# Reading a nanobody interface with a PIN domain protein

The starting design is a nanobody (VHH) that rests its CDR2 and CDR3 loops on a largely helical face of its target, a PIN domain-containing protein from Bacteroidota. All structures here are modeled, so every effect on binding is a prediction rather than a measurement.

Target sequence: MTYKTVFVDSDIILDMMLERDPFNKFSKMLFQEAKTKSFAIYTSALVFANLHYLIAKYFDRNIAKEQLRVLSKLITIISFDEEHVKLALSSEHVDFEDTVQYQIANKNNCDLIITRNTKHYKRFDIPVLTAEQFLRQL

Starting nanobody: QLQLVESGGGLVQAGGSMRLSCAASGSIANQNVGWHRQAPGKQRELVAAIVVGIPISDDSVKGRFTISRDNTKNTVYLQMNSLKVEDTAVYYCARYKFSLFFIAYWGQGTQVTVSS

Folding the sequences together gives this model.
């Protein structure tokens, strides 16, 4: 199966931005391959808000904003709203944030979720791979 | 300590073209590099960068400016086309530490002046 729109979570992005080994090289390759292949990398506006909080906590708010401005040139940001939250709240899945991310990816017709934590998404009806697993299929 | 030296600036007519060069004293292979600019009385702003091998540019120069590099010469380039008076600024080369978080090294800058 050929995936065209792949949703990445915060950890995939942080692996690249913070150069977290050993995952960093796969995240970097993922972004590099999107430049030359027929797929696009998506993430949610919620992920951007979470990234700002995390980067600002360790560095400062101005650094966080600058880094996110650069990131926004590399990735497509998809919105979320009340509908995604309500669907997550009505779900029996215990991890609220993972459910919100799933709902965002699903309602925006993403083909695949890329994450380090594939177990977190295995109950959802969307394919889930690690960055390494996805890159091996290219 | 890495040194970055910009060259190629000067006076150019609006609508013209100019190419800036940034020579690095050490390897820039696999590094994130970029160009920023500062107009009088304004904050330094991103113009274009290569981040994880992907060229990006600010919306104000999209389609007009192209960043590139030659890793064998340790040189970063900025091709500037369709120049406008508002492009007048000092242009600075940068190498970033970590993918996106820190600018580790700045050049001394090269003046670009666009006349009408």
């Amino acid at each position: 199966m050929t995936y065209k729109t792949v949703f990445v979570d915060s950890d995939i992005i942080l692996d690249m931005m913070l150069e977290r080994d050993p995952f960093n090289k796969f995240s970097k390759m993922l972004f590099q391959e999107a430049k030359t292949k027929s797929f696009a990398i998506y993430t949610s506006a919620l992920v951007f808000a979470n990234l700002h909080y995390l980067i600002a906590k360790y560095f400062d708010r101005n650094i966080a904003k600058e880094q996110l401005r650069v990131l926004s040139k590399l990735i497509t940001i998809i919105s979320f709203d009340e509908e995604h939250v309500k669907l997550a709240l009505s779900s029996e899945h215990v991890d609220f944030e993972d459910t919100v991310q799933y709902q965002i990816a699903n309602k925006n017709n993403c083909d695949l979720i890329i994450t380090r934590n594939t177990k977190h998404y295995k109950r959802f009806d969307i394919p889930v791979l690690t960055a390494e697993q996805f890159l091996r299929q290219l | 300590q890495l040194q970055l030296v910009e060259s190629g600036g000067g006076l150019v007519q609006a609508g013209g073209s100019m190419r800036l060069s940034c020579a690095a004293s050490g390897s820039i292979a696999n590094q994130n590099v970029g160009w920023h600019r500062q107009a009088p009385g304004k904050q330094r702003e991103l113009v274009a960068a290569i981040v994880v091998g992907i060229p990006i540019s600010d919306d104000s120069v999209k389609g007009r400016f192209t960043i590139s590099r030659d890793n064998t010469k340790n040189t970063v380039y900025l091709q500037m086309n369709s120049l406008k008076v508002e492009d007048t600024a000092v242009y600075y080369c940068a190498r970033y530490k970590f993918s996106l978080f820190f600018i580790a090294y700045w050049g001394q800058g090269t003046q670009v002046t666009v006349s009408s």

Residues are numbered sequentially along each chain, not by an antibody scheme. In CDR2, V51, V52, I54 and I56 lie across the target's M16, F31, K35, V70, K73 and L74. In CDR3, L100, F101 and F102 cover the target's M17, L18, I55, F59, I63 and V70, and the loop backbone hydrogen-bonds to target Q67. Each mutant is made from, and compared with, the best design so far, called the template.

## 1. I54L/F102H

What happens with I54L/F102H? The mutant is predicted to bind more weakly. In the template, I54 touches target F31, K35 and L74, while F102 meets target F59 and I63. Polar histidine may suit that greasy patch poorly, but the mutant has no reliable pose, and either mutation could be responsible.

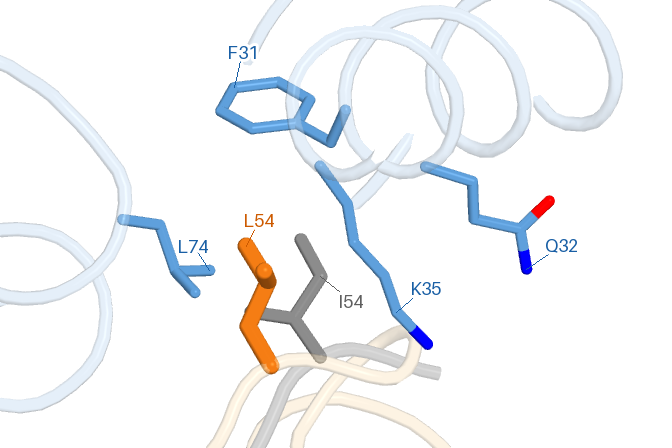
I54L, with the old side chain in gray, the new in orange, and target F31, Q32, K35 and L74 in blue. Here and below, any dashes link polar atoms that lie close in one sampled model; the discussion ignores those that don't recur across predictions.

## 2. F101H

How does F101H fare? The calculation disfavors it. F101 sits against target M17, L18, I55 and Q67, a mostly nonpolar setting. A smaller, more polar ring probably fills it less well, though the mutant cannot be placed with confidence.

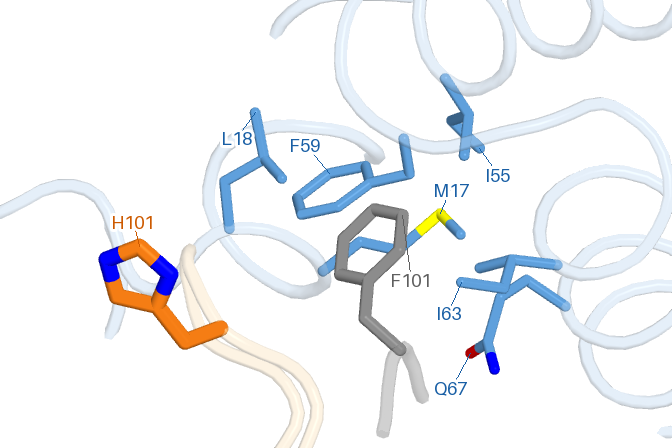
F101H, laid onto the template's pose, near target M17, L18, I55 and Q67.

## 3. F98I/F102Y

What does F98I/F102Y do? It is predicted to bind more tightly and becomes the template. Binder position 98 only grazes target M17 and E19 with either side chain. Y102 adds a hydroxyl and keeps the contact with target I63 but not F59. These contacts do not explain the gain, and neither mutation can be credited alone.

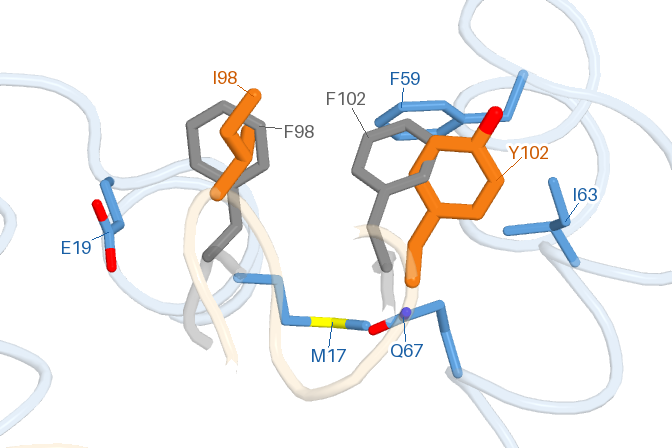
F98I/F102Y beside target M17, E19, F59 and I63.

## 4. G53A/S57Y

What follows from G53A/S57Y in CDR2? Predicted binding is much weaker, with no dependable pose. G53 and S57 merely brush target Q32 and K73, respectively. Both mutations add bulk, and losing glycine restricts the backbone, so the loop's shape may suffer.

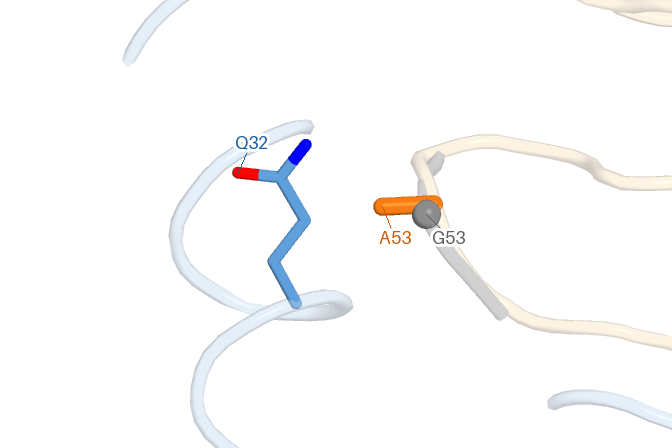
G53A next to target Q32.

## 5. I98K/F101R

How do the positive charges of I98K/F101R affect CDR3? They are strongly disfavored by the calculation, which finds no convincing placement. I98 skims target M17 and E19, while F101 in this template lies on target E66 and V70. Nearby glutamates do not guarantee salt bridges, and stripping water from charged groups may cost too much here.

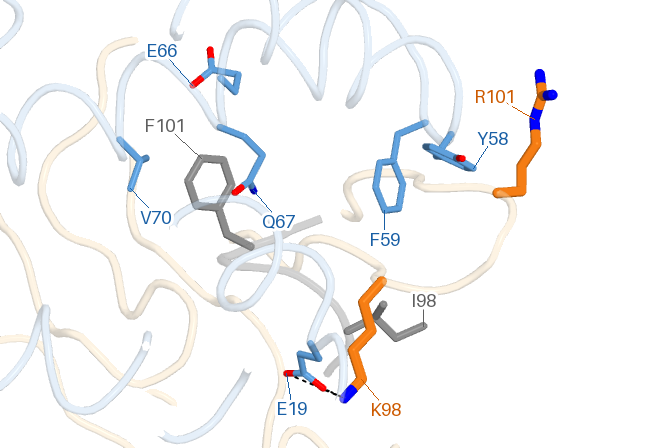
I98K/F101R with target E19, F59, E66 and V70.

## 6. S99L

What comes of S99L? This mutant is predicted to bind much more tightly and is the new template. S99 hardly reached target M17 and Q67. L99 rests against both and against target F59, and its backbone hydrogen-bonds to that of M17.

Neighboring L100 also gains target L71, although binder V52 loses its backbone hydrogen bond to target Q32. Leucine probably covers nonpolar surface that serine left open, seating the whole loop better.

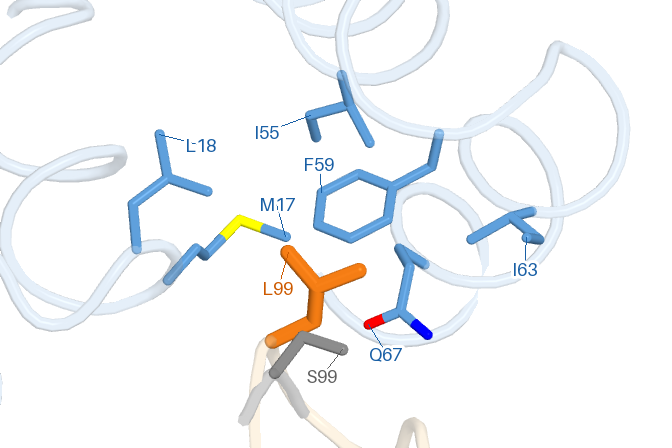
S99L among target M17, L18, F59 and Q67.

## 7. L100S

And L100S, one position along? The calculation strongly disfavors it. L100 contacts target M17, V70 and L71, with a backbone hydrogen bond to Q67, whereas serine only grazes Q67. Binder L99 and F101 lose interactions too, suggesting that this leucine anchors its neighbors.

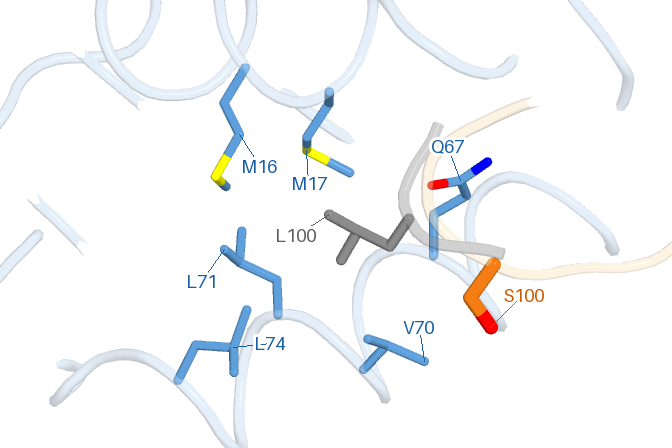
L100S near target M17, Q67, V70 and L71.

## 8. V52F/F101G

What if V52F/F101G adds a ring to one loop and removes one from the other? Much weaker binding is predicted, and the pose is uncertain. V52 had touched target M16 and K28, and F101 target E66, Q67 and V70. Glycine offers no side chain for packing, while phenylalanine may crowd CDR2; the effects cannot be separated.

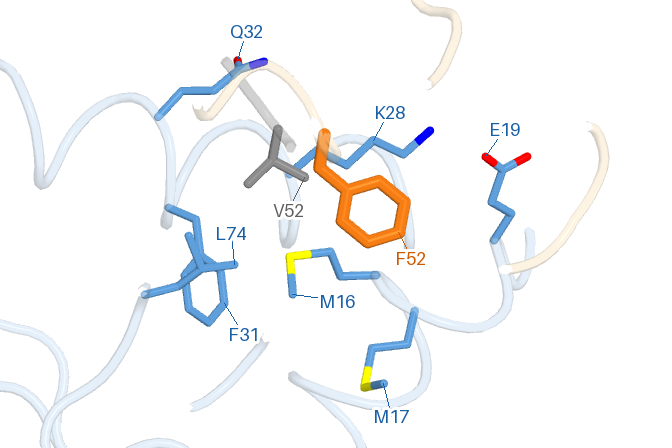
V52F with target M16, K28, F31 and Q32.

## 9. V51G/S57E

How does V51G/S57E compare? It is heavily disfavored by the calculation and yields no trustworthy pose. In the template, V51 leans on target L74, and the S57 backbone hydrogen-bonds to target K73. Glutamate could in principle pair with that lysine, but any benefit may be outweighed by losing valine's packing and rigidity.

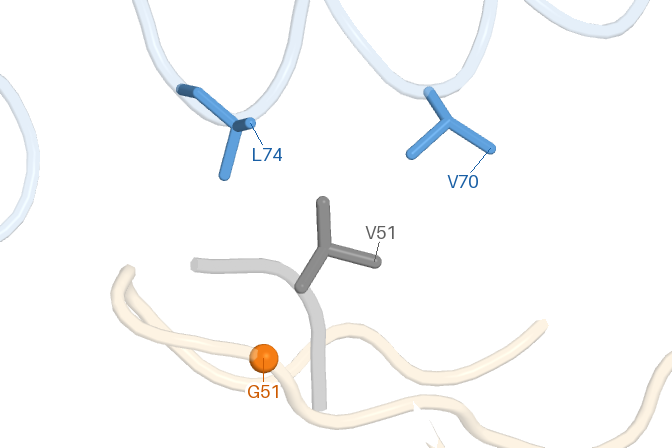
V51G, laid onto the template's pose, beside target V70 and L74.

## 10. V52F/L99A

What is the effect of V52F/L99A? The mutant is predicted to bind far more weakly. F52 adds target Q32 and L74 to valine's contacts, but A99 loses leucine's packing and its backbone hydrogen bond to target M17. Binder F101 also leaves target E66. A loosened CDR3 is a plausible cause, though V52F may contribute.

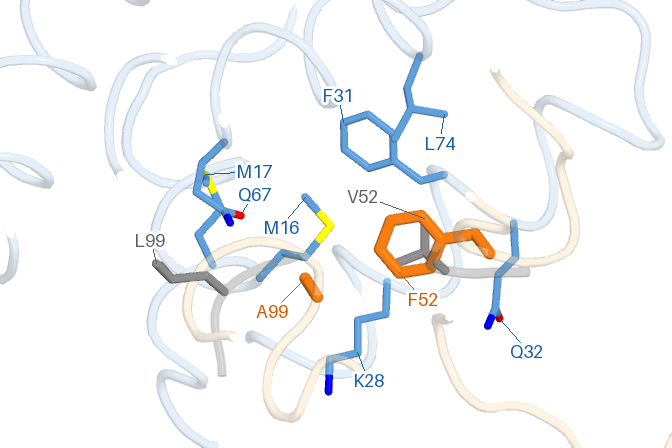
V52F/L99A with target M16, M17, K28, Q32 and L74.

## 11. V52Q

What about V52Q? It is disfavored by the calculation. Glutamine keeps target M16 and trades K28 for F31 and L74, while binder S57 loses its hydrogen bond to target K73. A polar amide may be a poor match for these hydrophobic neighbors.

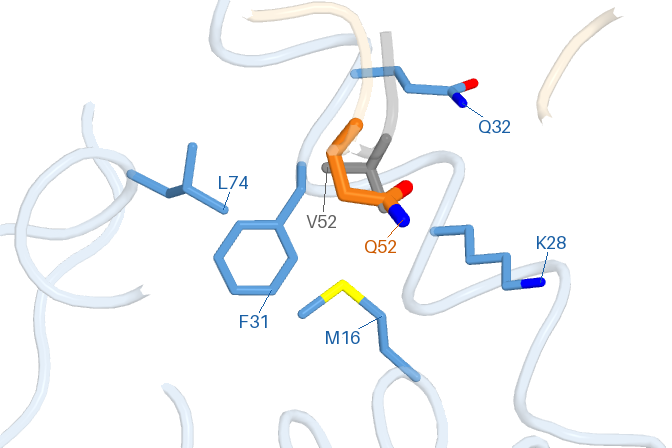
V52Q near target M16, K28, F31 and L74.

## 12. Q31Y/V51I

Where does Q31Y/V51I lead? The calculation favors it, and both mutations join the template. Binder position 31, in CDR1, makes no consistent target contact before or after. I51 touches target L74 just as valine did. Its extra carbon may improve the fit, but the contacts do not reveal which mutation helps.

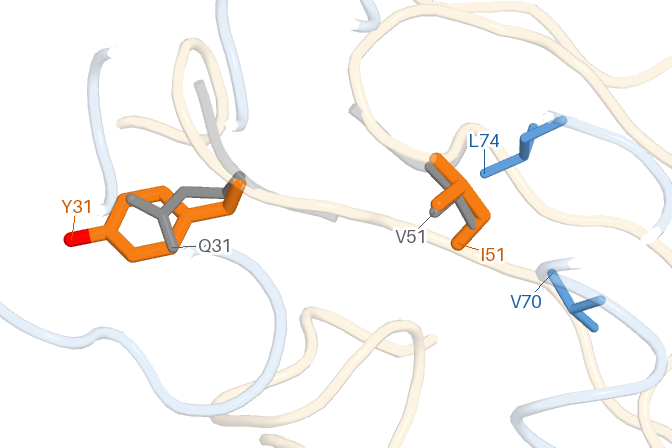
Q31Y/V51I with target V70 and L74.

## 13. L99S

What does L99S do in this template? Predicted binding becomes much weaker. Serine touches target E19, giving up the packing on M17, F59 and Q67 and the backbone bond to M17. Binder L100 also loses target M16 and V70. V52 regains its hydrogen bond to target Q32, apparently too little compensation.

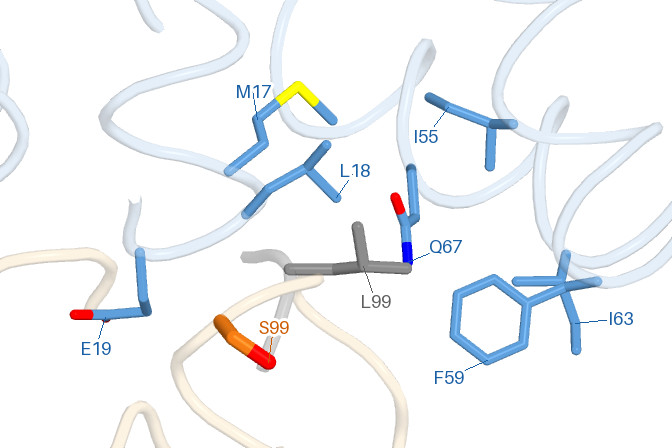
L99S among target M17, E19, F59 and Q67.

## 14. V52Y/I56T

How does CDR2 respond to V52Y/I56T? The pair is strongly disfavored by the calculation, leaving the pose unresolved. V52 now sits against target K28 and F31, and I56 against target V70 and K73. Tyrosine may be too bulky for the first site, or threonine too small and polar for the second.

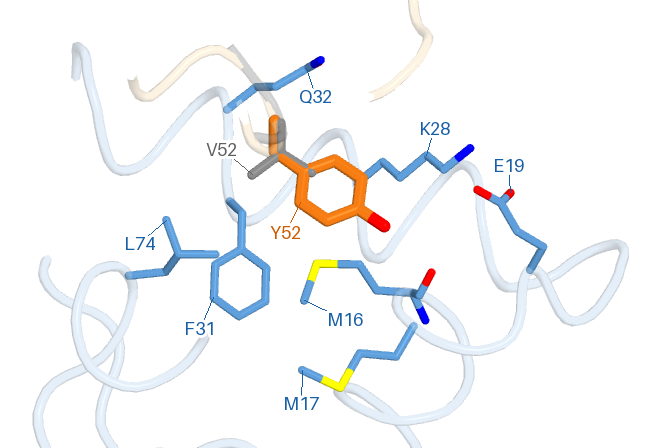
V52Y beside target M16, K28, F31 and Q32.

## 15. L100P/Y102L

What results from L100P/Y102L? The mutant is predicted to bind much more weakly. L100 spans target M16, M17, V70 and L71, but proline retains only M17. The backbone bond to target Q67 goes, as does the one from binder L99 to target M17. L102 keeps tyrosine's partners, target F59 and I63, and adds Q67. Proline, rigid and lacking an amide hydrogen, is the likelier cause, though it is not tested alone.

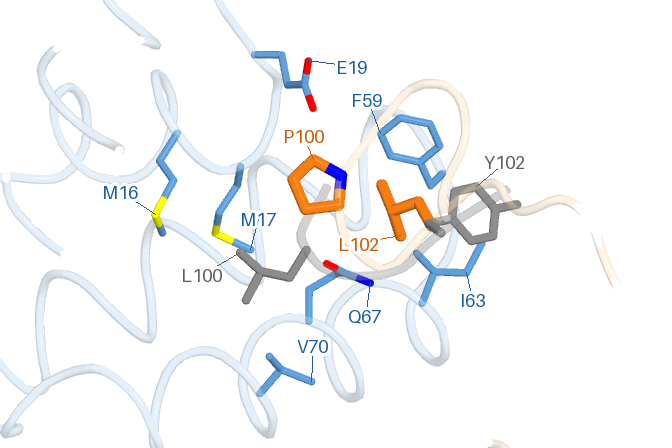
L100P/Y102L with target M17, F59, I63, Q67 and V70.

## 16. L100I/Y102F

How does the conservative pair L100I/Y102F fare? The calculation disfavors it by a wide margin. F102 touches target F59 and I63 as tyrosine did. I100 keeps most of leucine's contacts but misses target M16, and binder F101 loses its backbone hydrogen bond to target Q67.

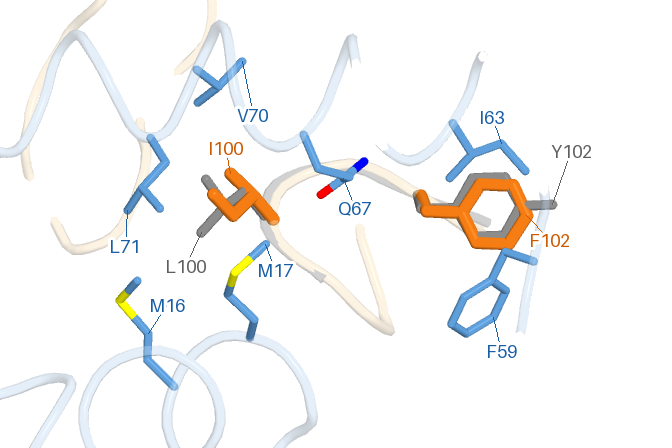
L100I/Y102F near target M16, F59, I63, Q67 and L71.

## 17. V52F/L100F

What do the larger side chains of V52F/L100F bring? Binding is predicted to be far weaker. F52 exchanges target F31 for M16 and Q32, and F100 extends its packing to target Q67 and L74. Yet the F101 backbone bond to target Q67 disappears. Extra bulk may touch more surface while pushing the loops out of position.

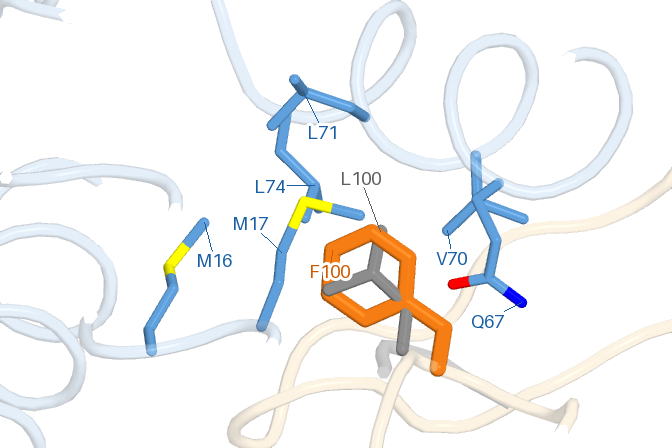
L100F among target M16, M17, Q67, V70, L71 and L74.

## 18. L100I

What does L100I do by itself? It is strongly disfavored by the calculation, so Y102F is not needed to explain mutant 16. Again the contact with target M16 and the F101 bond to target Q67 vanish, while binder I98 and I103 pick up target L18 and F59, respectively. Isoleucine matches leucine in size but branches nearer the backbone, which suggests that shape matters here.

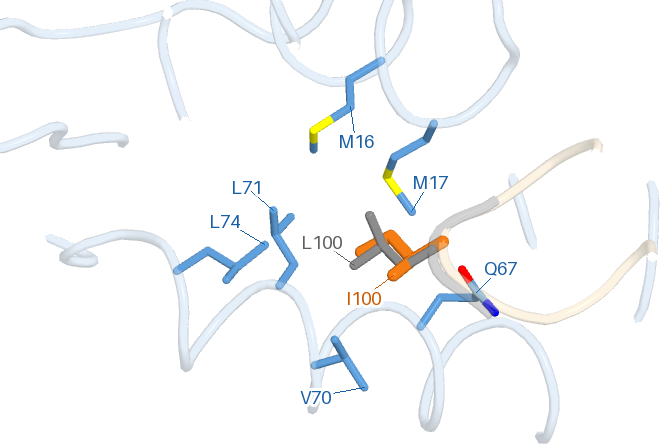
L100I with target M16, M17, Q67, V70 and L71.

## What the predictions favor

The best design is mutant 12, carrying Q31Y/V51I/F98I/S99L/F102Y. It has a confidently modeled interface and is predicted to bind much more tightly than the starting nanobody.

Final nanobody: QLQLVESGGGLVQAGGSMRLSCAASGSIANYNVGWHRQAPGKQRELVAAIIVGIPISDDSVKGRFTISRDNTKNTVYLQMNSLKVEDTAVYYCARYKILLFYIAYWGQGTQVTVSS

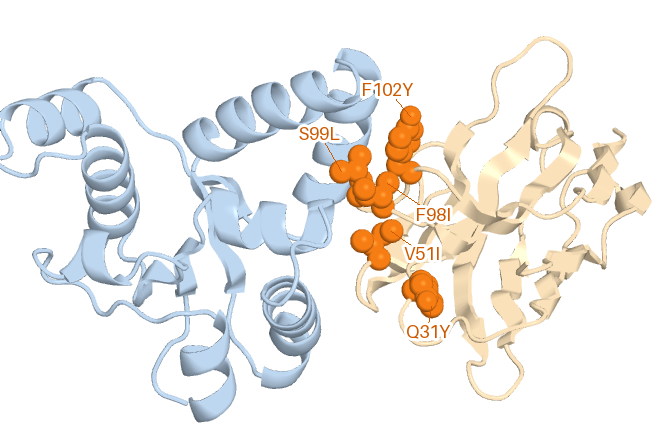
The final complex, with the target in pale blue, the binder in pale orange and side chains that differ from the start as orange spheres.

The predictions favor a hydrophobic CDR3 built around leucines at 99 and 100. L99 covers target M17, F59 and Q67, and L100 fits among target M16, M17, V70 and L71. Beside them, the aromatic F101 lies on target E66, Q67 and V70, and Y102 on target F59 and I63. Backbone hydrogen bonds to target M17 and Q67 appear to hold this stretch in place.

In CDR2, the favored design uses aliphatic side chains: I51 and I54 on target L74, V52 on target K28 and F31, and I56 on target V70 and K73. Binder Y31, I51, I98 and Y102 arrive through paired mutations, so their individual value remains uncertain.

The calculation argues against serine at binder positions 99 or 100, isoleucine at 100, histidine at 101 and glutamine at 52. Aromatic residues at 52 and added charges are also suspect, though they appear only in double mutants. This surface seems to reward nonpolar side chains shaped to fit without disturbing the CDR3 backbone's hydrogen bonds.